# Editing a helical minibinder against an anaerobic dehydrogenase

The target was an anaerobic dehydrogenase from the FCB group, possibly a single domain of it: MNVFAEVEDHPGYYIFKCPGCGLAHYVNTNPEFGIVWQFNGNLVKPTISPSLFVNASGLNPTTPKCHSFIKEGKIEFLNDCTHELAGKIIDLTEI

The starting binder had 91 residues: QSLDSIIFRWIVEVQRRLAGREDPDSARQALQETAERLRRLAGGDLSAEELVKAVEALAYRAKNDLELLRDAVEQILDLFASAILEKRRRR

Here is the predicted structure of the unmutated complex.
């Protein structure tokens, strides 16, 4: 079961379901599309580097701050998340 | 070329403009221009119109702070990801 999906017609651009936010986040590996993460290429058990930090500034009041690592298909939320899974490690689910 | 690809490419273009600029007024204008372009293309596509509203709201809140404008663009790419996920679920 894939937990990451490459977006059609956007080579190197991946999305996944975030259990903390209830939304999707992106991970990009294509330098033509901006900031690039390292990715082990495994859609079932992805590992990326470095961390993700969505809404880090709190600029968007309608979504939480979401700070995480993704390792071997698990998302590890850091304690500075403002959603209820802060500090937890959760298995990613099928996209 | 799909509407999603056109929208994505315009967001990426704003990201490039922000990376090459240190003038926050110019960076904010780049976001507003993108919102205007997206609005013309949205044409009744509800998820694209929601993305336009988000772009405008984030640009307004970021004011002329270059770091906040960069954060705004990163969040817009995430909102694009959520829009794609929603479209996949409806099919």

The binder's helix 4 lay across target strands bearing Ile15, Ala24, His25 and Tyr26, and reached the target loop from Asn55 to Pro61. Helix 3 met that loop at Leu59, while helix 1 rested against the target's His10, Tyr13 and Phe33.

All structures and effects on binding described here were inferred by computation, not observed in experiments. Each mutant carried several binder edits and was compared with the baseline, the best design up to that point.

## D4Y, Q15L and A81Y

The combination of D4Y, Q15L and A81Y was predicted to be severely damaging, and no reliable complex could be modelled. The binder's Asp4 and Gln15 had only grazed the target, but its Ala81 had nestled among target Ile15, Ala24, His25 and Tyr26. A tyrosine ring probably could not fit there, although the other edits may have contributed.

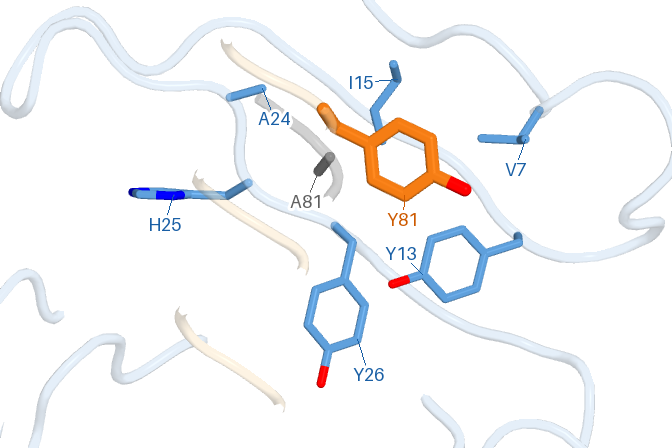
A81Y is shown near target Ile15, Ala24, His25 and Tyr26, with the old side chain gray, the new one orange and target residues blue. These views use one predicted model apiece and draw its polar contacts as dashes; only those that persist from model to model count as bonds in the text.

## R16K and L85P

Together, R16K and L85P were predicted to be highly damaging, leaving the binder's placement uncertain. R16K conserved a charge at the fringe of the site. The binder's Leu85, however, had lain against target Lys17, Ala24 and Ile95. Proline lacks the backbone NH that a helix needs, so distortion of helix 4 was the likelier cause.

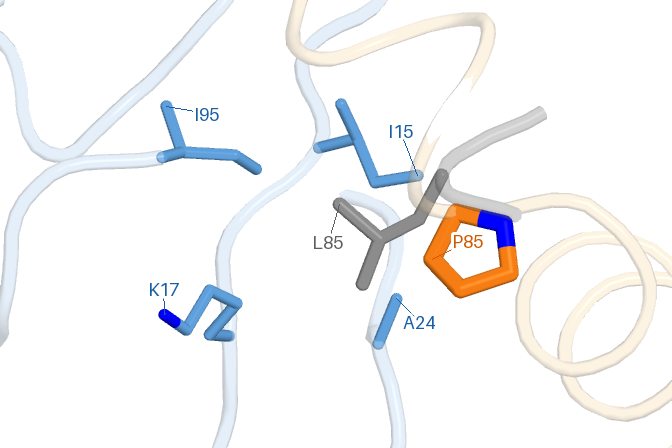
L85P is shown with target Ile15, Lys17, Ala24 and Ile95.

## R16Q, S82N and L85F

R16Q, S82N and L85F were predicted to be tolerated, with little net change. In the binder, Phe85 kept the leucine's partners, suggesting room for a larger hydrophobic group. Asn82 preserved the hydrogen bond to the target's Ala24 backbone and reached its Leu23, while Gln16 bonded to the target's Glu32 backbone. Losses elsewhere, including the bond from binder Gln75 to target Asn55, may have offset these gains. The baseline stayed.

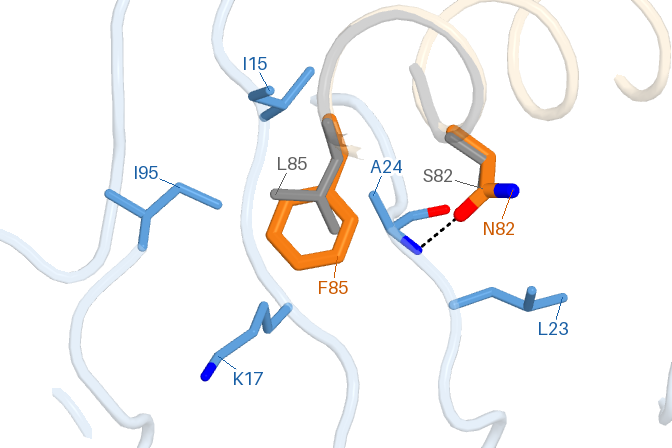
L85F and S82N are shown near target Lys17, Leu23, Ala24 and Ile95.

## F8Y, R61L and L68I

For F8Y, R61L and L68I, the predicted effect was very damaging. The binder's Tyr8 and Ile68 retained their predecessors' partners, but its Leu61 touched only target Leu59, where arginine had also reached Pro61. The hydrogen bond from binder Glu74 to target Tyr26 disappeared too. These modest changes did not fully explain so large a decline.

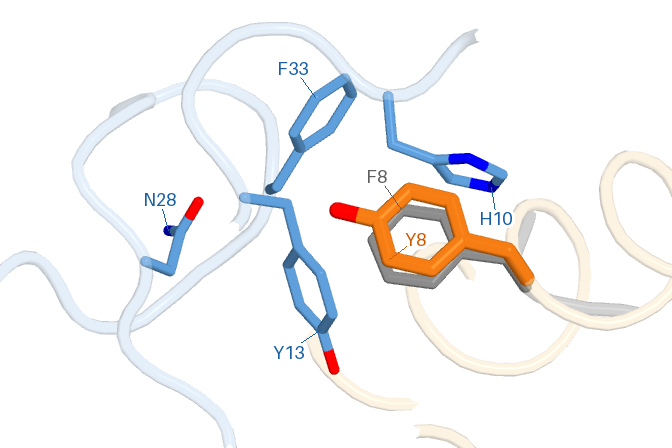
F8Y is shown among target His10, Tyr13, Asn28 and Phe33.

## D78N and S82D

The pair D78N and S82D was predicted to be tolerated, making no appreciable difference. The binder's Asn78 still bonded to the target's Tyr26 backbone but lost the hydrogen bond to its His25. Binder Asp82 kept the bond to the target's Ala24 backbone and added contact with its Leu23. Moving the negative charge one helical turn thus seemed acceptable in this setting, but the edits were not kept.

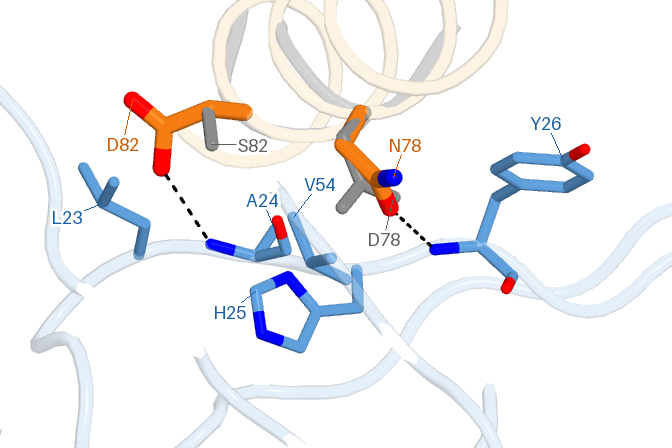
D78N and S82D are shown beside target Leu23, Ala24, His25, Tyr26 and Val54.

## A62G, D78E and A81I

A62G, D78E and A81I were predicted to be severely damaging, and yielded no trustworthy binding arrangement. Glycine removed the methyl group facing target Leu59 and may have loosened helix 3. The other edits enlarged binder residues lying close against target His25 and Tyr26. As with A81Y, crowding at position 81 was a plausible cause, though not an isolated one.

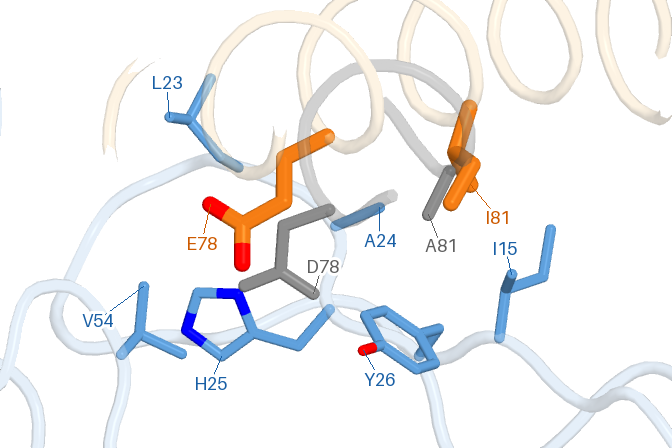
D78E and A81I are shown with target Ile15, Ala24, His25 and Tyr26.

## R16I, R61K and L68A

The mutant carrying R16I, R61K and L68A fell behind the baseline, its edits predicted to be damaging. The binder's Ile16 remained peripheral, and its Lys61 kept contact with target Leu59 and Pro61 while adding a bond to the Leu59 backbone. Binder Ala68 still touched that leucine but offered less hydrophobic surface. Reduced burial may have outweighed the added hydrogen bonding.

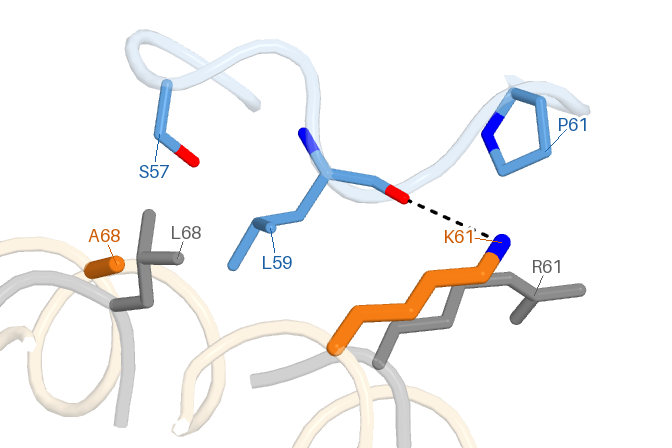
R61K and L68A are shown near target Ser57, Leu59 and Pro61.

## L58I, L77A and D78E

Combining L58I, L77A and D78E was predicted to be damaging. The binder's Ile58 only brushed target Leu59, whereas leucine had rested against both Leu59 and Asn60. Binder Ala77 still met target Tyr26, but its backbone no longer bonded to target Tyr13. Binder Glu78 kept the aspartate's interactions, so thinner packing at 58 and 77 was the more visible cost.

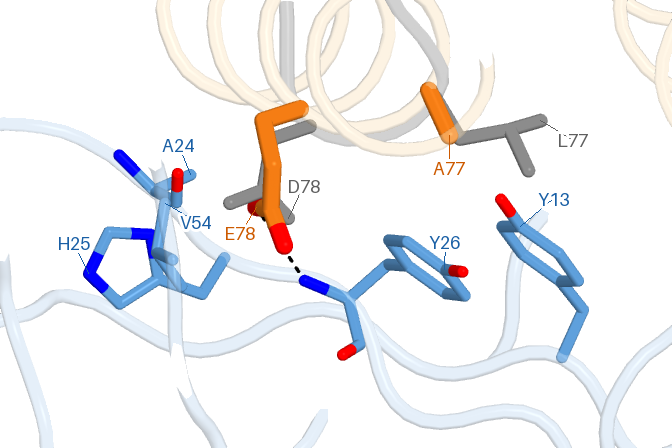
D78E and L77A are shown beside target Tyr13, His25, Tyr26 and Val54.

## R9S and R16D

R9S and R16D were predicted to be advantageous, and this mutant became the baseline. The binder's Arg9 had made no lasting contact, whereas Ser9 hydrogen-bonded to target His10 through side chain and backbone. Binder Asp16 settled against target Phe33, which binder Phe8 left. Nearby, the binder's Ser2 and Ser5 gained bonds to target Glu8 and Asp9, respectively. Removing the long arginines may have let helix 1 seat closer to this loop.

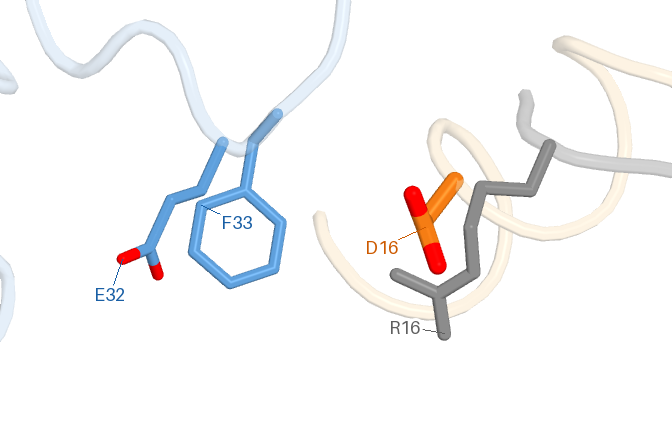
R16D is shown with target Glu32 and Phe33.

## I6R, D71E and L85I

With I6R, D71E and L85I, the prediction was advantageous, and all three were carried forward. Binder position 6 made no persistent target contact before or after. The longer binder Glu71 kept the hydrogen bond to target Ser57 while reaching Asn55 and the backbone of Ala56 and Ser57. Binder Ile85 exchanged target Ala24 for Ile15, retaining Lys17 and Ile95. Either the carboxylate's reach or the reshaped hydrophobic contact could have helped.

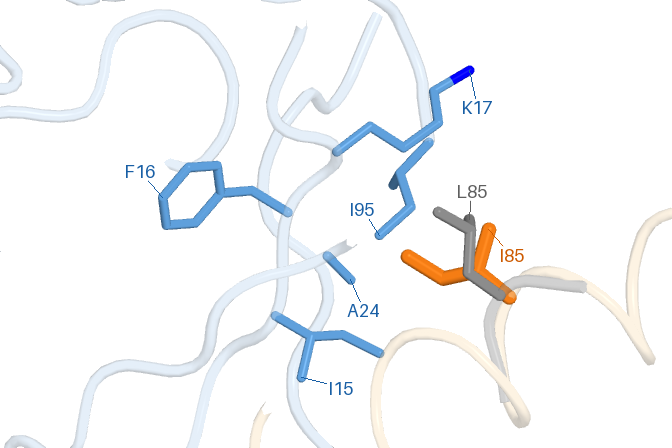
L85I is shown among target Ile15, Lys17, Ala24 and Ile95.

## L41E, E74Q and Q75N

The set L41E, E74Q and Q75N was predicted to be advantageous and entered the baseline. The contacts did not explain why. Binder Gln74 stayed against target Ile35 but lost its predecessor's bond to Tyr26, and the shorter binder Asn75 gave up bonds to target Asn55 and Asn60. Binder Glu41, in helix 2, had no sustained target contact, so any effect it had was presumably indirect.

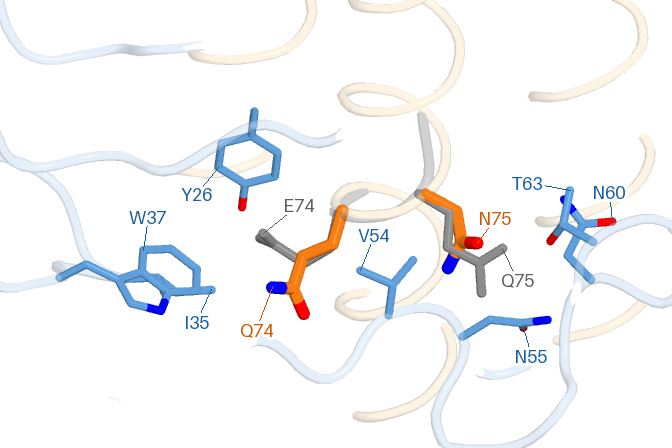
Q75N and E74Q are shown near target Tyr26, Ile35, Asn55 and Asn60.

## Q1N, L46P and S82D

Q1N, L46P and S82D were predicted to be strongly damaging. The binder's first residue still only skimmed target Asp9, and its Asp82 kept the bond to the target's Ala24 backbone while adding contact with Leu23. Binder Pro46 lay off the interface but within helix 3, where it may have disturbed the fold. S82D had been tolerated in an earlier pairing, making proline the stronger suspect.

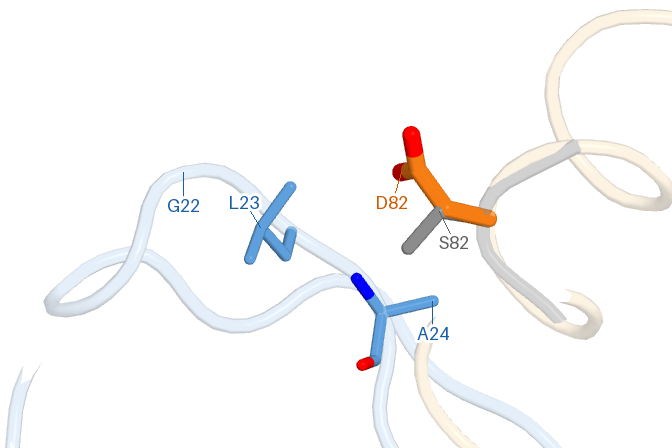
S82D is shown beside target Gly22, Leu23 and Ala24.

## F8L, V12A and D78L

The effect of F8L, V12A and D78L was predicted to be damaging. Binder Leu78 touched target Leu23, His25, Val54 and Thr63, but its side chain could not hydrogen-bond to His25 or the Tyr26 backbone. In helix 1, Leu8 kept its neighbours, Ala12 lost target Tyr13, and Ser5 lost its bonds to target Glu8 and Asp9. New hydrophobic contact apparently did not compensate.

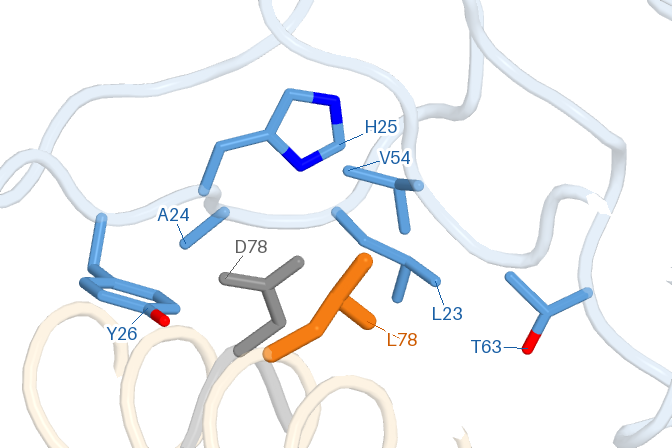
D78L is shown with target Leu23, His25, Tyr26, Val54 and Thr63.

## A62L, L68S and D78H

Introducing A62L, L68S and D78H was predicted to be very damaging. Despite its size, binder Leu62 made less contact with target Leu59 than alanine had, and Ser68 offered that leucine only a slight, polar touch. Binder His78 kept the bond to the target's Tyr26 backbone but not to its His25. A poorer fit at both sites may have contributed.

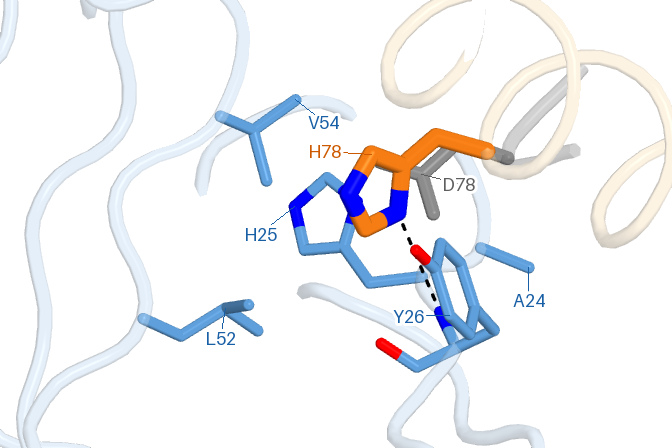
D78H is shown near target Ala24, His25, Tyr26 and Val54.

## A19V, L68I and E71D

A19V, L68I and E71D were predicted to be highly damaging. The binder's Val19 and Ile68 gained contact with target Gly34 and Leu59, respectively, and its Asp71 kept the glutamate's hydrogen bonds. Yet binder Arg61 left target Pro61, binder Ala62 left target Leu59, and binder Asp16 left target Phe33. The local gains may have come at the cost of displacing helices 1 and 3.

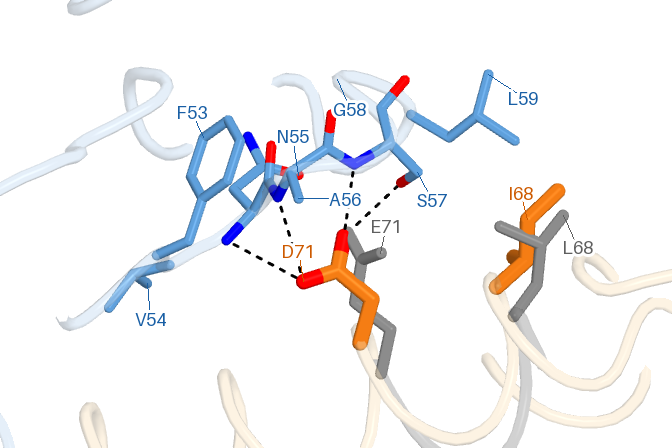
E71D and L68I are shown beside target Asn55, Ala56, Ser57 and Leu59.

## E71D, A72E and D78E

Taken together, E71D, A72E and D78E were predicted to be damaging. The shorter binder Asp71 lost the target's Ala56 backbone, while the longer binder Glu78 kept its bond to target His25 but lost the Tyr26 backbone. Binder Glu72 scarcely reached target Asn60. Carboxylate placement seemed to matter, since exchanging the side-chain lengths at 71 and 78 preserved their charges but not their backbone partners.

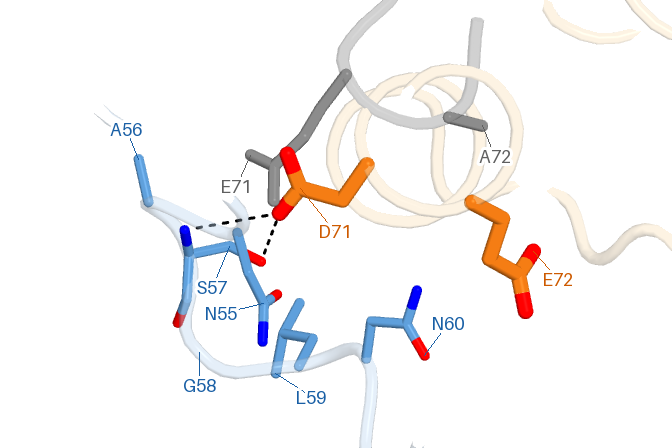
E71D and A72E are shown near target Asn55, Ala56, Ser57, Leu59 and Asn60.

## A19L and A30V

For A19L with A30V, the prediction was damaging. Binder Leu19 made fuller contact with target Gly34, and binder Asn75 gained a bond to target Asn55, so the contacts did not account for the decline. Binder Val30 stayed off the interface, although valine's lower helix propensity could have weakened helix 2.

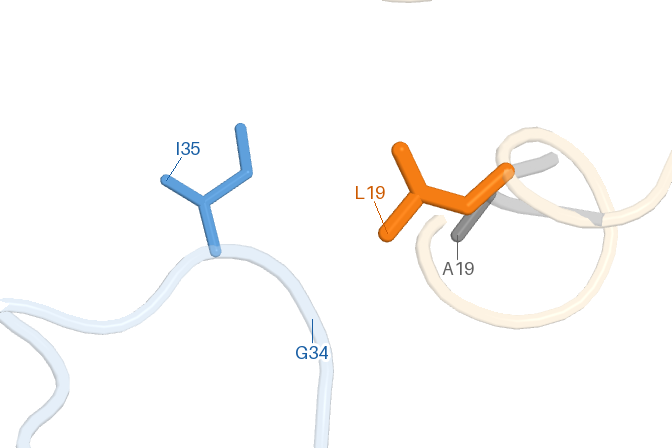
A19L is shown with target Gly34 and Ile35.

## V12A, L77F and L79F

V12A, L77F and L79F were predicted to be severely damaging. Binder Ala12 lost target Phe33 and only grazed Tyr13, again covering less aromatic surface than valine. Binder Phe77 added target Tyr13 to its contact with Tyr26, whereas binder Phe79 made no stable target contact. The new rings did not make up the loss and may have strained the binder's own packing.

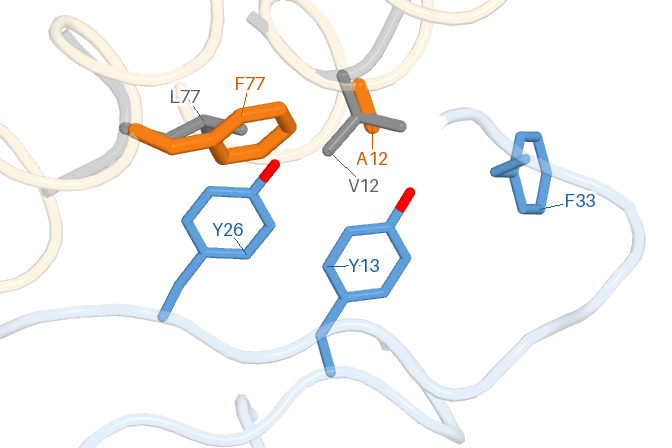
V12A and L77F are shown among target Tyr13, Tyr26 and Phe33.

## S5T, D78N and S82D

The combination of S5T, D78N and S82D was predicted to be strongly damaging. Binder Thr5 lost serine's hydrogen bonds to target Glu8 and Asp9, and binder Ser2 also let go of Glu8. Binder Asn78 lost the bond to target His25, though binder Asp82 formed a salt bridge with target Lys17. Because D78N with S82D had been tolerated before, S5T was the likeliest cause, but the baseline had changed in between.

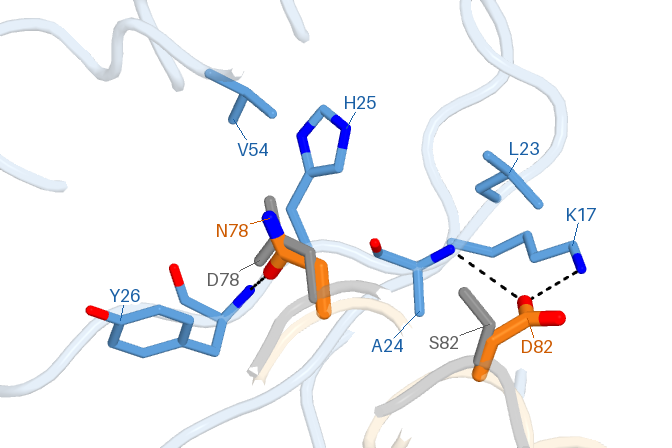
D78N and S82D are shown near target Lys17, Leu23, Ala24, His25 and Tyr26.

## The resulting design

The best design carried I6R, R9S, R16D, L41E, D71E, E74Q, Q75N and L85I. It was predicted to be far better than the starting binder, with a confidently modelled interface.

Its sequence was: QSLDSRIFSWIVEVQDRLAGREDPDSARQALQETAERLRREAGGDLSAEELVKAVEALAYRAKNDLELLREAVQNILDLFASAIIEKRRRR

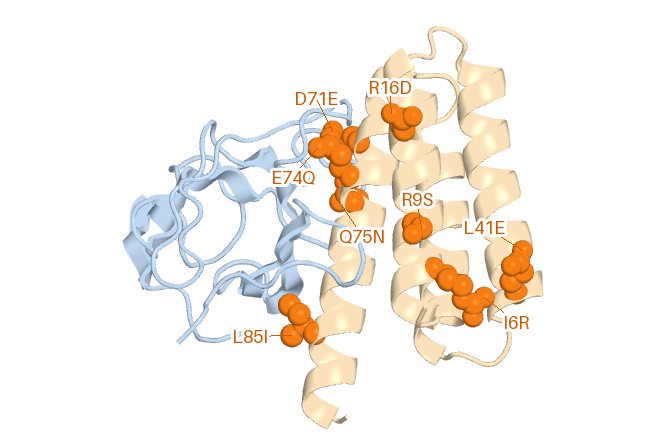
The final complex is shown with the target pale blue, the binder pale orange and side chains that differ from the start as orange spheres.

## What the target wants from a binder

Because edits came in groups, these preferences remained inferences. On binder helix 4, the predictions favored a long carboxylate, Glu71, for the target's Asn55 to Ser57 loop, and a short one, Asp78, for its His25 and Tyr26 backbone. They favored a small Ala81 near target Ile15, a hydrogen-bonding side chain at 82 for the target's Ala24 backbone, and hydrophobic Leu77, Ile84 and Ile85 against the strands. Neutral amides suited positions 74 and 75, for unclear reasons.

On helix 1, the predictions favored small serines at binder positions 5 and 9, beside target Glu8, Asp9 and His10. The binder's Phe8 and Val12 covered target Tyr13, and its Val12 and Asp16 met target Phe33. Around target Leu59, no mutant that replaced the binder's Leu58, Arg61, Ala62 or Leu68 improved on the baseline.

The predictions argued against prolines within helices, added bulk at binder positions 19 and 81, shrinking position 12, and lengthening position 78 or making it nonpolar. Extra contacts were not enough when other parts of the interface loosened.